Designing a nanobody against a nuclear transport factor 2 family protein

The target is a nuclear transport factor 2 family protein from Actinomycetes.

Target sequence: MSATATPDRRQDHGEILALLTAYVFGLDRRDFTRVASVFTEDAVVQNVFDAYLPEGERFSGVTTGGRAVAEGARKLFGSLDATQHLLGAQSIELTETGAHASTQIVAHHHRGSGHYHTGGTYEDDLVRTPDGWRISRRTLHIHWTTGSPDVVLAP

Starting nanobody, numbered sequentially like the target: QVQLVESGGGLVQPGGSLRLSCAASGFTLSSYIMGWFRQDPGKEREFVAALAAALGLTAYADSVKGRFTISRDNAKNTLYLQMNNPKPEDTAVYYCARDKKFSFKVGPSAFAYWGQGTQVTVSS

Co-folded model of the target and the binder:
């Protein structure tokens, strides 16, 4: 058995998990500096609704950079009474230059007696940087919703 | 008292540009999914573009993707459609509309509250 096959694999997995955890706690605690910090400066983040429909019949949007992601989250979630982003099953695949993570997500949004909840999957490409692991590309596939999106759509 | 009023239509040369406006009253535009549709005489209304502004999401028909851009100005409560590089087949009456329910479907049956329309004619 080769002792040199992947000596840092457990540490890399733990660091990537900690990064993903920091993101969702950043959102729910309104720590938008933390939210921005998990991404590279030029990260490409895409949200896709109903990924199983033909492209011309679904909504999507792209945001570039962690600061822009954090500002979008601040506008969308900052005034809500509560949010809770629950990470579920994860698959992390390490490569020589980076990693890919697939993470199930259920997101809860509350305002007054109203709610809007989403179920989806984060598909993340990650890279090693001098300051640790960072997300360089994220696609959020939103598979289902319940409640009323007017909870997150400001009046 | 929901009202949508389109403007900015007219004659445009192929390869030029035109911007349509849709002034909304009686509701806050950014709180809904808004859409642009177009209609040729004798045909059903055809989806062009939609915007869920609060979520930062857009959708475009394949025939206009890369040429048309949907946007809004919250201060003016106004929706826009920027039409770049128009083609003769873009000739139609253009309508703006508001989503019936919080649906992410783009068919005309998913929308309510329609404007009166504005004519766009692309000369050959």
């Amino acid at each position: 058995m080769s002792a040199t096959a992947t000596p840092d694999r457990r540490q890399d997995h733990g660091e990537i998990l900690a990064l993903l955890t920091a993101y969702v706690f950043g959102l729910d605690r309104r720590d938008f500096t933390r939210v921005a910090s998990v991404f590279t400066e030029d990260a490409v983040v895409q949200n896709v609704f109903d990924a199983y429909l033909p492209e011309g019949e679904r909504f999507s949007g792209v945001t570039t950079g962690g600061r822009a992601v954090a500002e979008g989250a601040r506008k969308l979630f900052g005034s809500l009474d509560a949010t809770q982003h629950l990470l579920g099953a994860q698959s992390i695949e390490l490569t020589e230059t980076g990693a890919h993570a697939s993470t199930q997500i259920v997101a809860h949004h509350h305002r007054g007696s109203g709610h809007y909840h989403t179920g989806g999957t984060y598909e993340d490409d990650l890279v090693r940087t001098p300051d640790g692991w960072r997300i360089s590309r994220r696609t959020l596939h939103i598979h289902w919703t319940t409640g009323s999106p007017d909870v997150v759509l400001a009046p | 008292q929901v009202q949508l009023v389109e403007s900015g239509g007219g004659l445009v040369q192929p390869g030029g540009s035109l911007r349509l406006s849709c002034a909304a009253s009686g509701f806050t535009l950014s709180s809904y999914i808004m859409g642009w549709f177009r209609q040729d005489p004798g045909k059903e209304r055809e989806f062009v573009a939609a915007l869920a502004a609060a979520l930062g999401l857009t959708a475009y028909a394949d025939s206009v993707k890369g040429r048309f851009t949907i946007s809004r100005d919250n201060a003016k409560n106004t929706l826009y459609l920027q039409m770049n590089n128009p083609k003769p087949e873009d000739t139609a009456v253009y309508y703006c509309a508001r989503d019936k329910k919080f649906s992410f479907k783009v068919g005309p049956s998913a929308f309510a509250y329609w404007g009166q329309g504005t004519q766009v004619t692309v000369s050959s």

All structures here are computed, and whether a mutation strengthens, weakens or preserves binding is a prediction, not a measurement.

Variant 1. L55V+F102Y is predicted to bind about as well as the starting design, which remains the current lead. In the nanobody's CDR2, L55 rests against target L76 and L153, whereas the shorter valine only grazes L76. In CDR3, F102 lies against target P149, D150 and L153, and tyrosine keeps P149 and L153. This patch seems to tolerate some loss of contact.

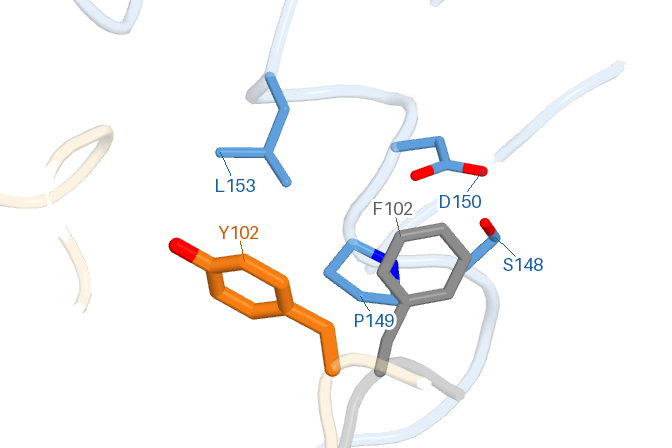
F102Y beside target S148, P149, D150 and L153, with the old side chain gray, the new one orange and target residues blue. Here and below, any dashes link polar atoms that lie close in one sampled model; the text goes by what most predictions agree on, which may be fewer bonds.

Variant 2. A54G+T58G is predicted to bind far worse. In the lead's CDR2, A54 touches target L153 and T58 makes a backbone-to-backbone hydrogen bond with target S60. The variant has no reliable docked structure. Glycine can still form such a bond, but two glycines may make the loop too flexible to hold it.

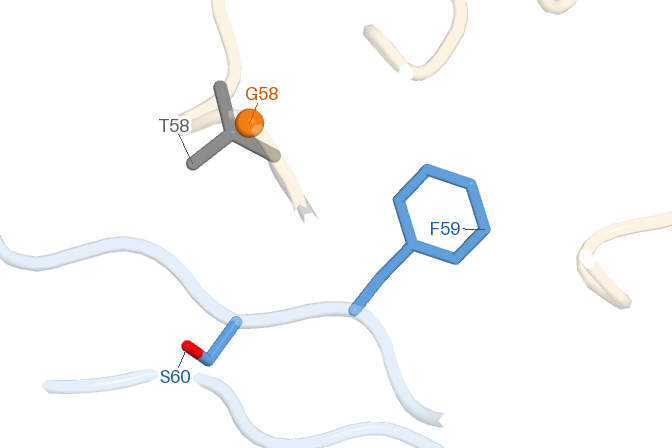
T58G near target F59 and S60, overlaid on the lead's pose.

Variant 3. With L57Q+F104W, predicted binding is much worse. Nanobody L57 nestles against target F49, F59 and S60, and F104 in CDR3 meets the same two phenylalanines. The variant cannot be placed with confidence. Glutamine brings a polar amide to this greasy surface and tryptophan adds bulk, so either could be responsible.

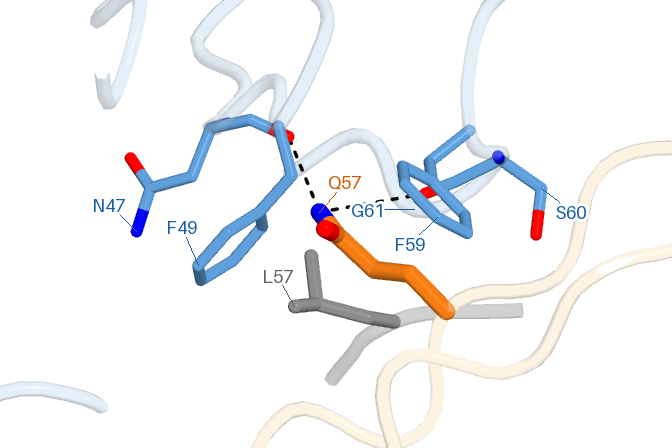
L57Q with target N47, F49, F59, S60 and G61.

Variant 4. T58I+F104M is predicted to bind worse. Its pose is uncertain, so the fate of the bond from T58 to target S60 is unknown. Methionine keeps position 104 hydrophobic, as target F49 and F59 would seem to require, but any effect it has is mixed with that of losing the threonine.

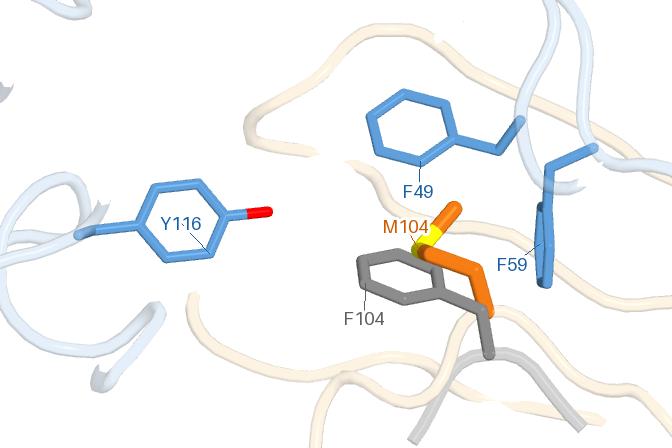
F104M with target F49, F59 and Y116.

Variant 5. L51G+L57I is also predicted to bind worse. Nanobody L51 only brushes target F59, while L57 sits against F49, F59 and S60, and no dependable pose emerges once both change. Isoleucine branches closer to the backbone than leucine and may fit differently, or glycine may deprive CDR2 of internal support.

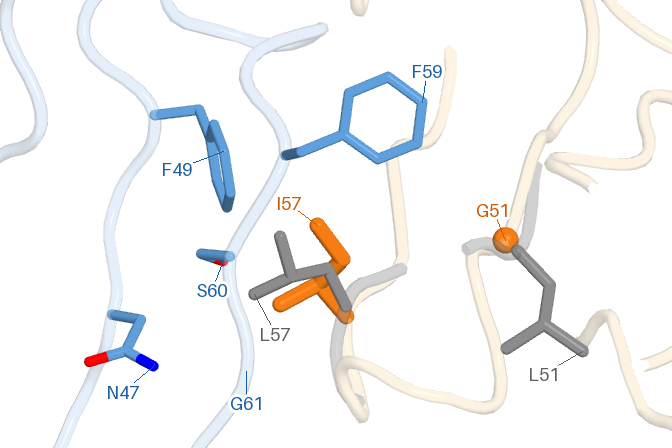
L51G+L57I with target N47, F49, F59, S60 and G61.

Variant 6. S103L+F104L is predicted to bind far better and becomes the current lead. Nanobody position 103 has no lasting target contact as either serine or leucine. L104 meets target F49 and F59, just as phenylalanine did. With the partners unchanged, one plausible reading is that a smaller aliphatic side chain fits the two rings more comfortably, though L103 may contribute by shaping CDR3.

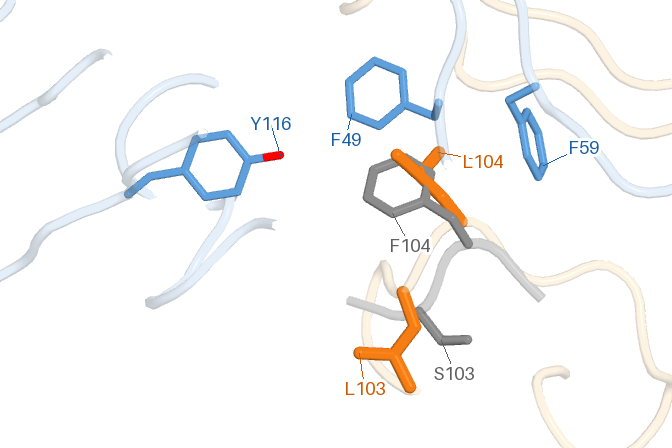
S103L+F104L with target F49, F59 and Y116.

Variant 7. For A59Y+L104F, the prediction is far worse binding than the new lead. Nanobody A59 and L104 both lie against target F59, and L104 also meets F49. The variant yields no trustworthy pose. Putting two rings where compact side chains sat could crowd target F59.

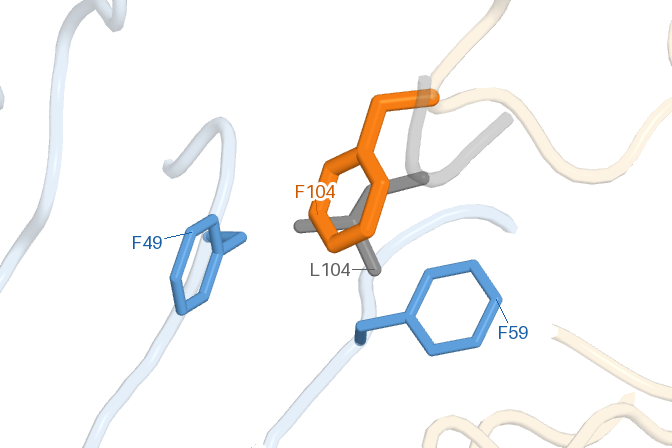
L104F near target F49 and F59, overlaid on the lead's pose.

Variant 8. L57Y+V106E is predicted to bind much worse. In the lead, V106 of CDR3 rests on target E57 and F59, and L57 covers F49, F59 and S60. The new arrangement is unresolved. Glutamate at 106 would put a negative charge beside target E57, and tyrosine may be too large for the leucine's place.

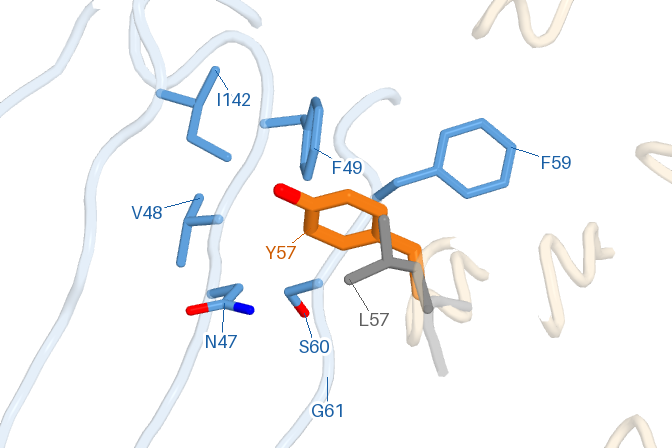
L57Y near target N47, F49, F59, S60 and G61, overlaid on the lead's pose.

Variant 9. L51V+A52Q gives far worse predicted binding. In the lead's CDR2, A52 sits against target F59 and L51 hardly reaches it. No convincing complex is found for the variant. A long, polar glutamine probably suits the space beside that ring poorly, although the valine could also disturb the loop.

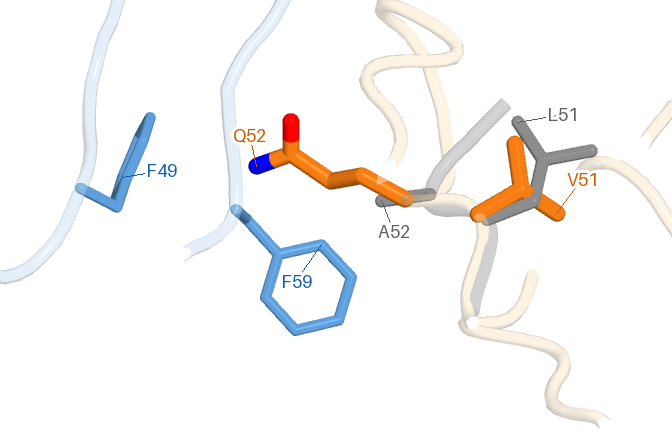
L51V+A52Q near target F49 and F59, overlaid on the lead's pose.

Variant 10. S31E+L51F is predicted to bind far worse. Nanobody position 31, in CDR1, skims target L153 before and after, and position 51 likewise stays at the fringe of F59. These contacts do not explain the loss, a reminder that residues with little target contact are not necessarily free to change.

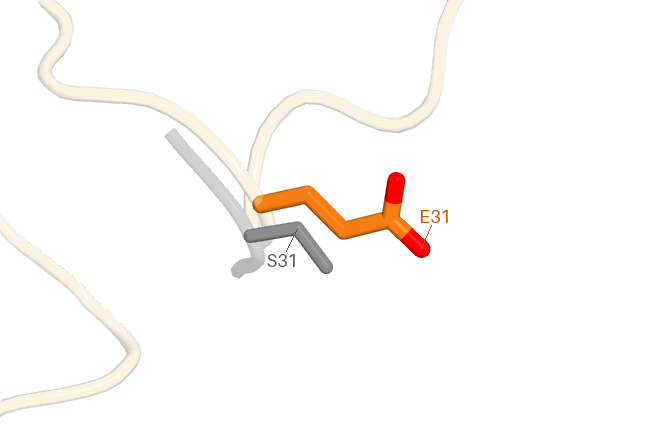
S31E, with no target residue close enough to be drawn.

Variant 11. Predicted binding is much worse with L104Y+V106L. The lead's L104 and V106 both contact target F59, with F49 and E57 as their respective other partners. The variant's placement is unreliable. Both replacements are larger, so crowding is a reasonable guess, even though position 106 stays hydrophobic.

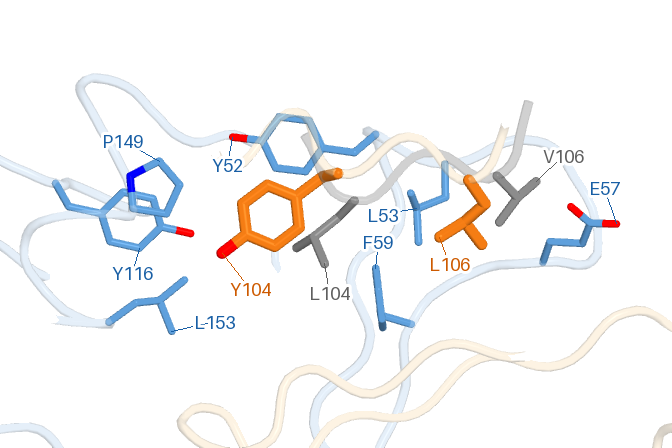
L104Y+V106L with target residues including E57, F59, Y116 and P149.

Variant 12. L104F+P108A is predicted to bind far worse. The restored F104 still touches target F49 and F59, and nanobody position 108 makes no steady contact in either form. Because L103 is retained, this supports leucine at 104 as a source of the gain in variant 6. It falls short of proof, since removing proline may loosen CDR3.

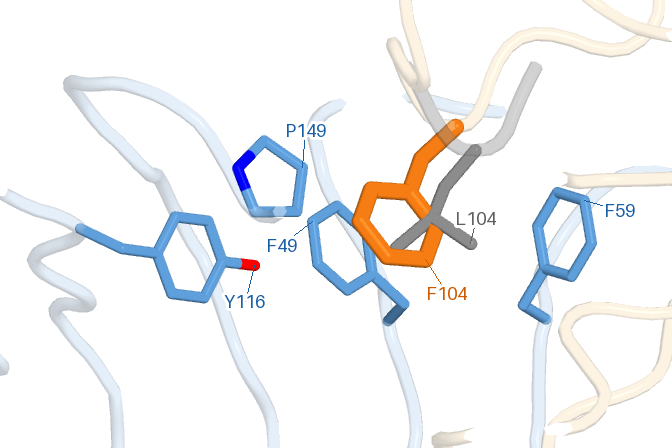
L104F with target F49, F59, Y116 and P149.

Variant 13. L51S+T58A is likewise predicted to bind far worse. Nanobody A58 keeps the backbone hydrogen bond to target S60, S51 still just grazes F59, and framework F47 even gains a contact with target E57. Nothing here accounts for the drop. The original side chains may instead help CDR2 hold its shape.

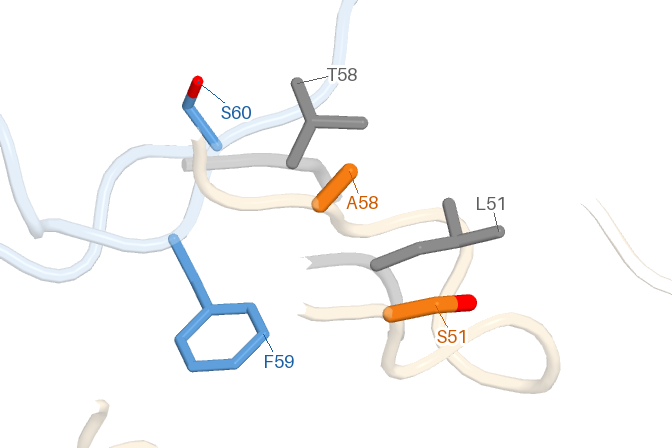
L51S+T58A with target F59 and S60.

Variant 14. With L55I+A59S, binding is predicted to be much worse. In the current lead, L55 leans on target L76 and A59 on target F59, but the variant has no well-defined pose. Shortening L55 was tolerated in variant 1, which casts some suspicion on serine's polar hydroxyl beside the aromatic ring, without clearing isoleucine.

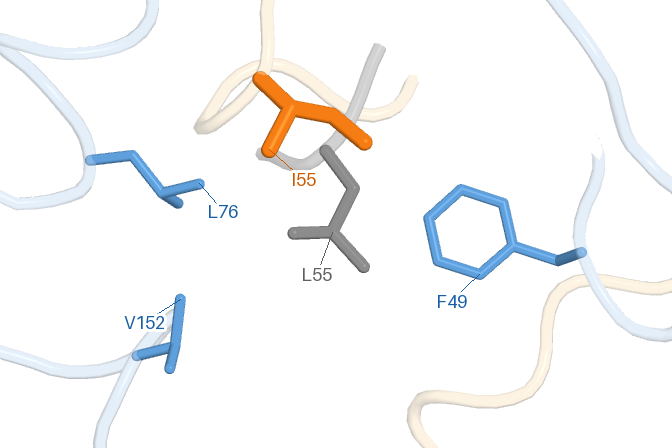
L55I with target F49, L76 and V152.

Variant 15. L103T+A110Y is predicted to bind better and takes over as the current lead. Neither CDR3 position contacts the target consistently, before or after, so the benefit may come indirectly through loop conformation. The two mutations cannot be separated, but leucine at 103 is evidently not essential.

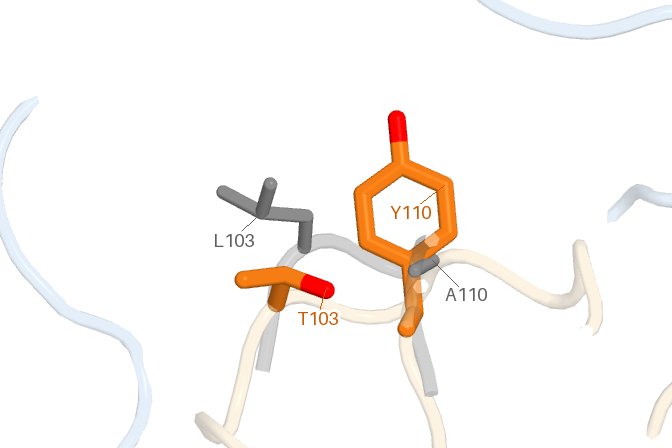
L103T+A110Y, with no target residue close enough to be drawn.

Variant 16. L57V+L104G is predicted to bind far worse than this lead. Here the lead's L104 reaches target P149 as well as F49 and F59, while L57 still meets F49, F59 and S60. The variant does not dock convincingly. Shortening one leucine and removing the other's side chain would probably leave both target rings poorly covered.

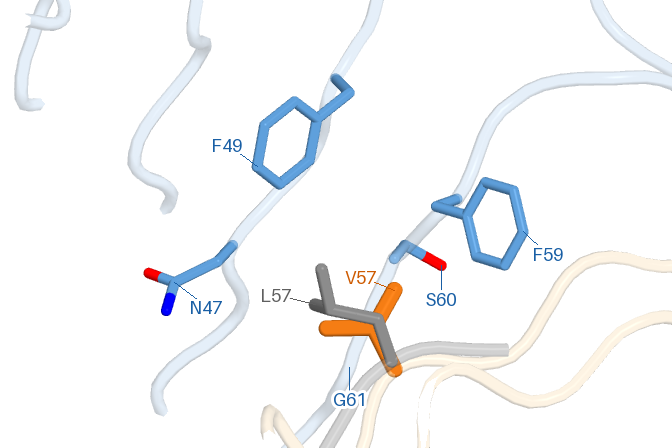
L57V near target N47, F49, F59, S60 and G61, overlaid on the lead's pose.

Variant 17. A52S+F102R is predicted to bind worse. Nanobody R102 forms a salt bridge with target D150 and keeps L153, but loses the contact that phenylalanine made with P149. S52 only brushes target F59, where alanine sat snugly, and nanobody L55 picks up target L153. The new charge pair apparently fails to repay the lost nonpolar packing.

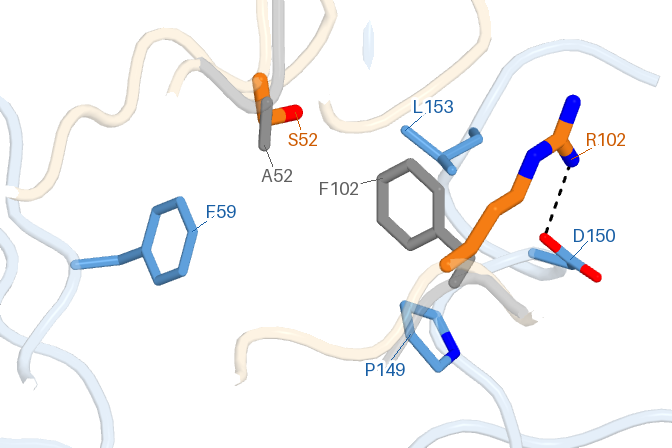
A52S+F102R with target F59, P149, D150 and L153.

Variant 18. I33Y+L57Q is predicted to bind far worse. The lead's I33, in CDR1, contacts target F59, as does L57, and the variant's pose is uncertain. Glutamine at 57 has now accompanied two large losses, consistent with a need for a nonpolar side chain there, although a bulky tyrosine at 33 could also interfere.

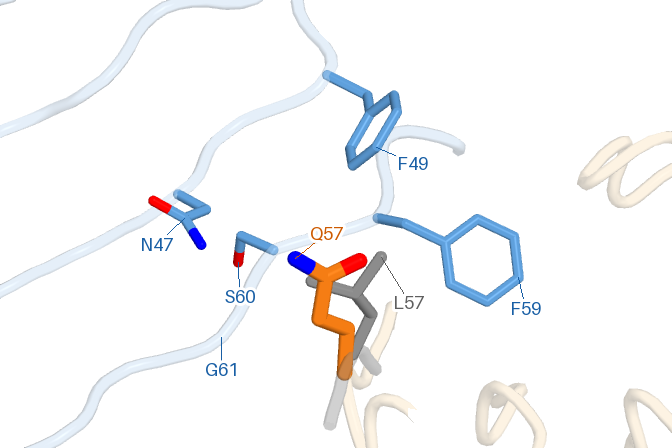
L57Q near target N47, F49, F59, S60 and G61, overlaid on the lead's pose.

The best design overall is variant 15, which carries S103T+F104L+A110Y relative to the start. It is predicted to bind far better than the starting nanobody, and its interface is modelled with confidence.

Final sequence: QVQLVESGGGLVQPGGSLRLSCAASGFTLSSYIMGWFRQDPGKEREFVAALAAALGLTAYADSVKGRFTISRDNAKNTLYLQMNNPKPEDTAVYYCARDKKFTLKVGPSYFAYWGQGTQVTVSS

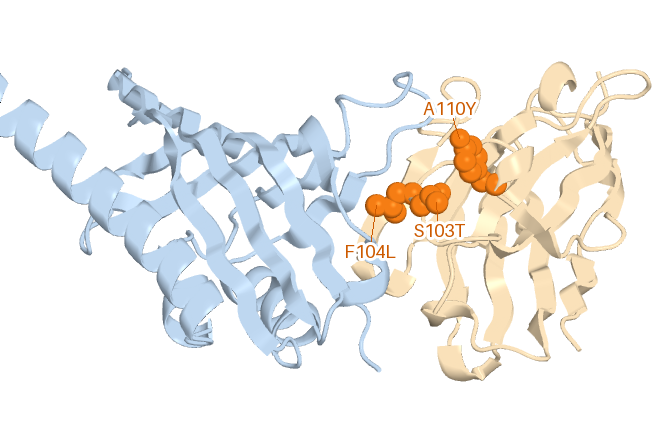
The whole final complex, with the target pale blue, the nanobody pale orange and side chains that differ from the start as orange spheres.

The predictions favor a close, nonpolar fit around target F59, which is surrounded by nanobody I33, A50, A52, L57, A59, L104 and V106. The favored side chains are alanine at 50, 52 and 59, isoleucine at 33, valine at 106, and leucine at 57 and 104, where both also reach target F49. Nanobody T58 adds a backbone hydrogen bond to target S60, and keeping both T58 and L51 is favored, perhaps for the shape of CDR2.

At a second patch, the predictions favor an aromatic residue at nanobody 102 against target P149 and L153, with A54 also touching L153. Away from the target, T103 and Y110 are favored as a pair. Because mutations always came two at a time, these single-position preferences remain inferences. They argue against extra bulk or polarity around target F49 and F59, glycines in the binding loops, a negative charge beside target E57, and trading nonpolar packing for a salt bridge to target D150.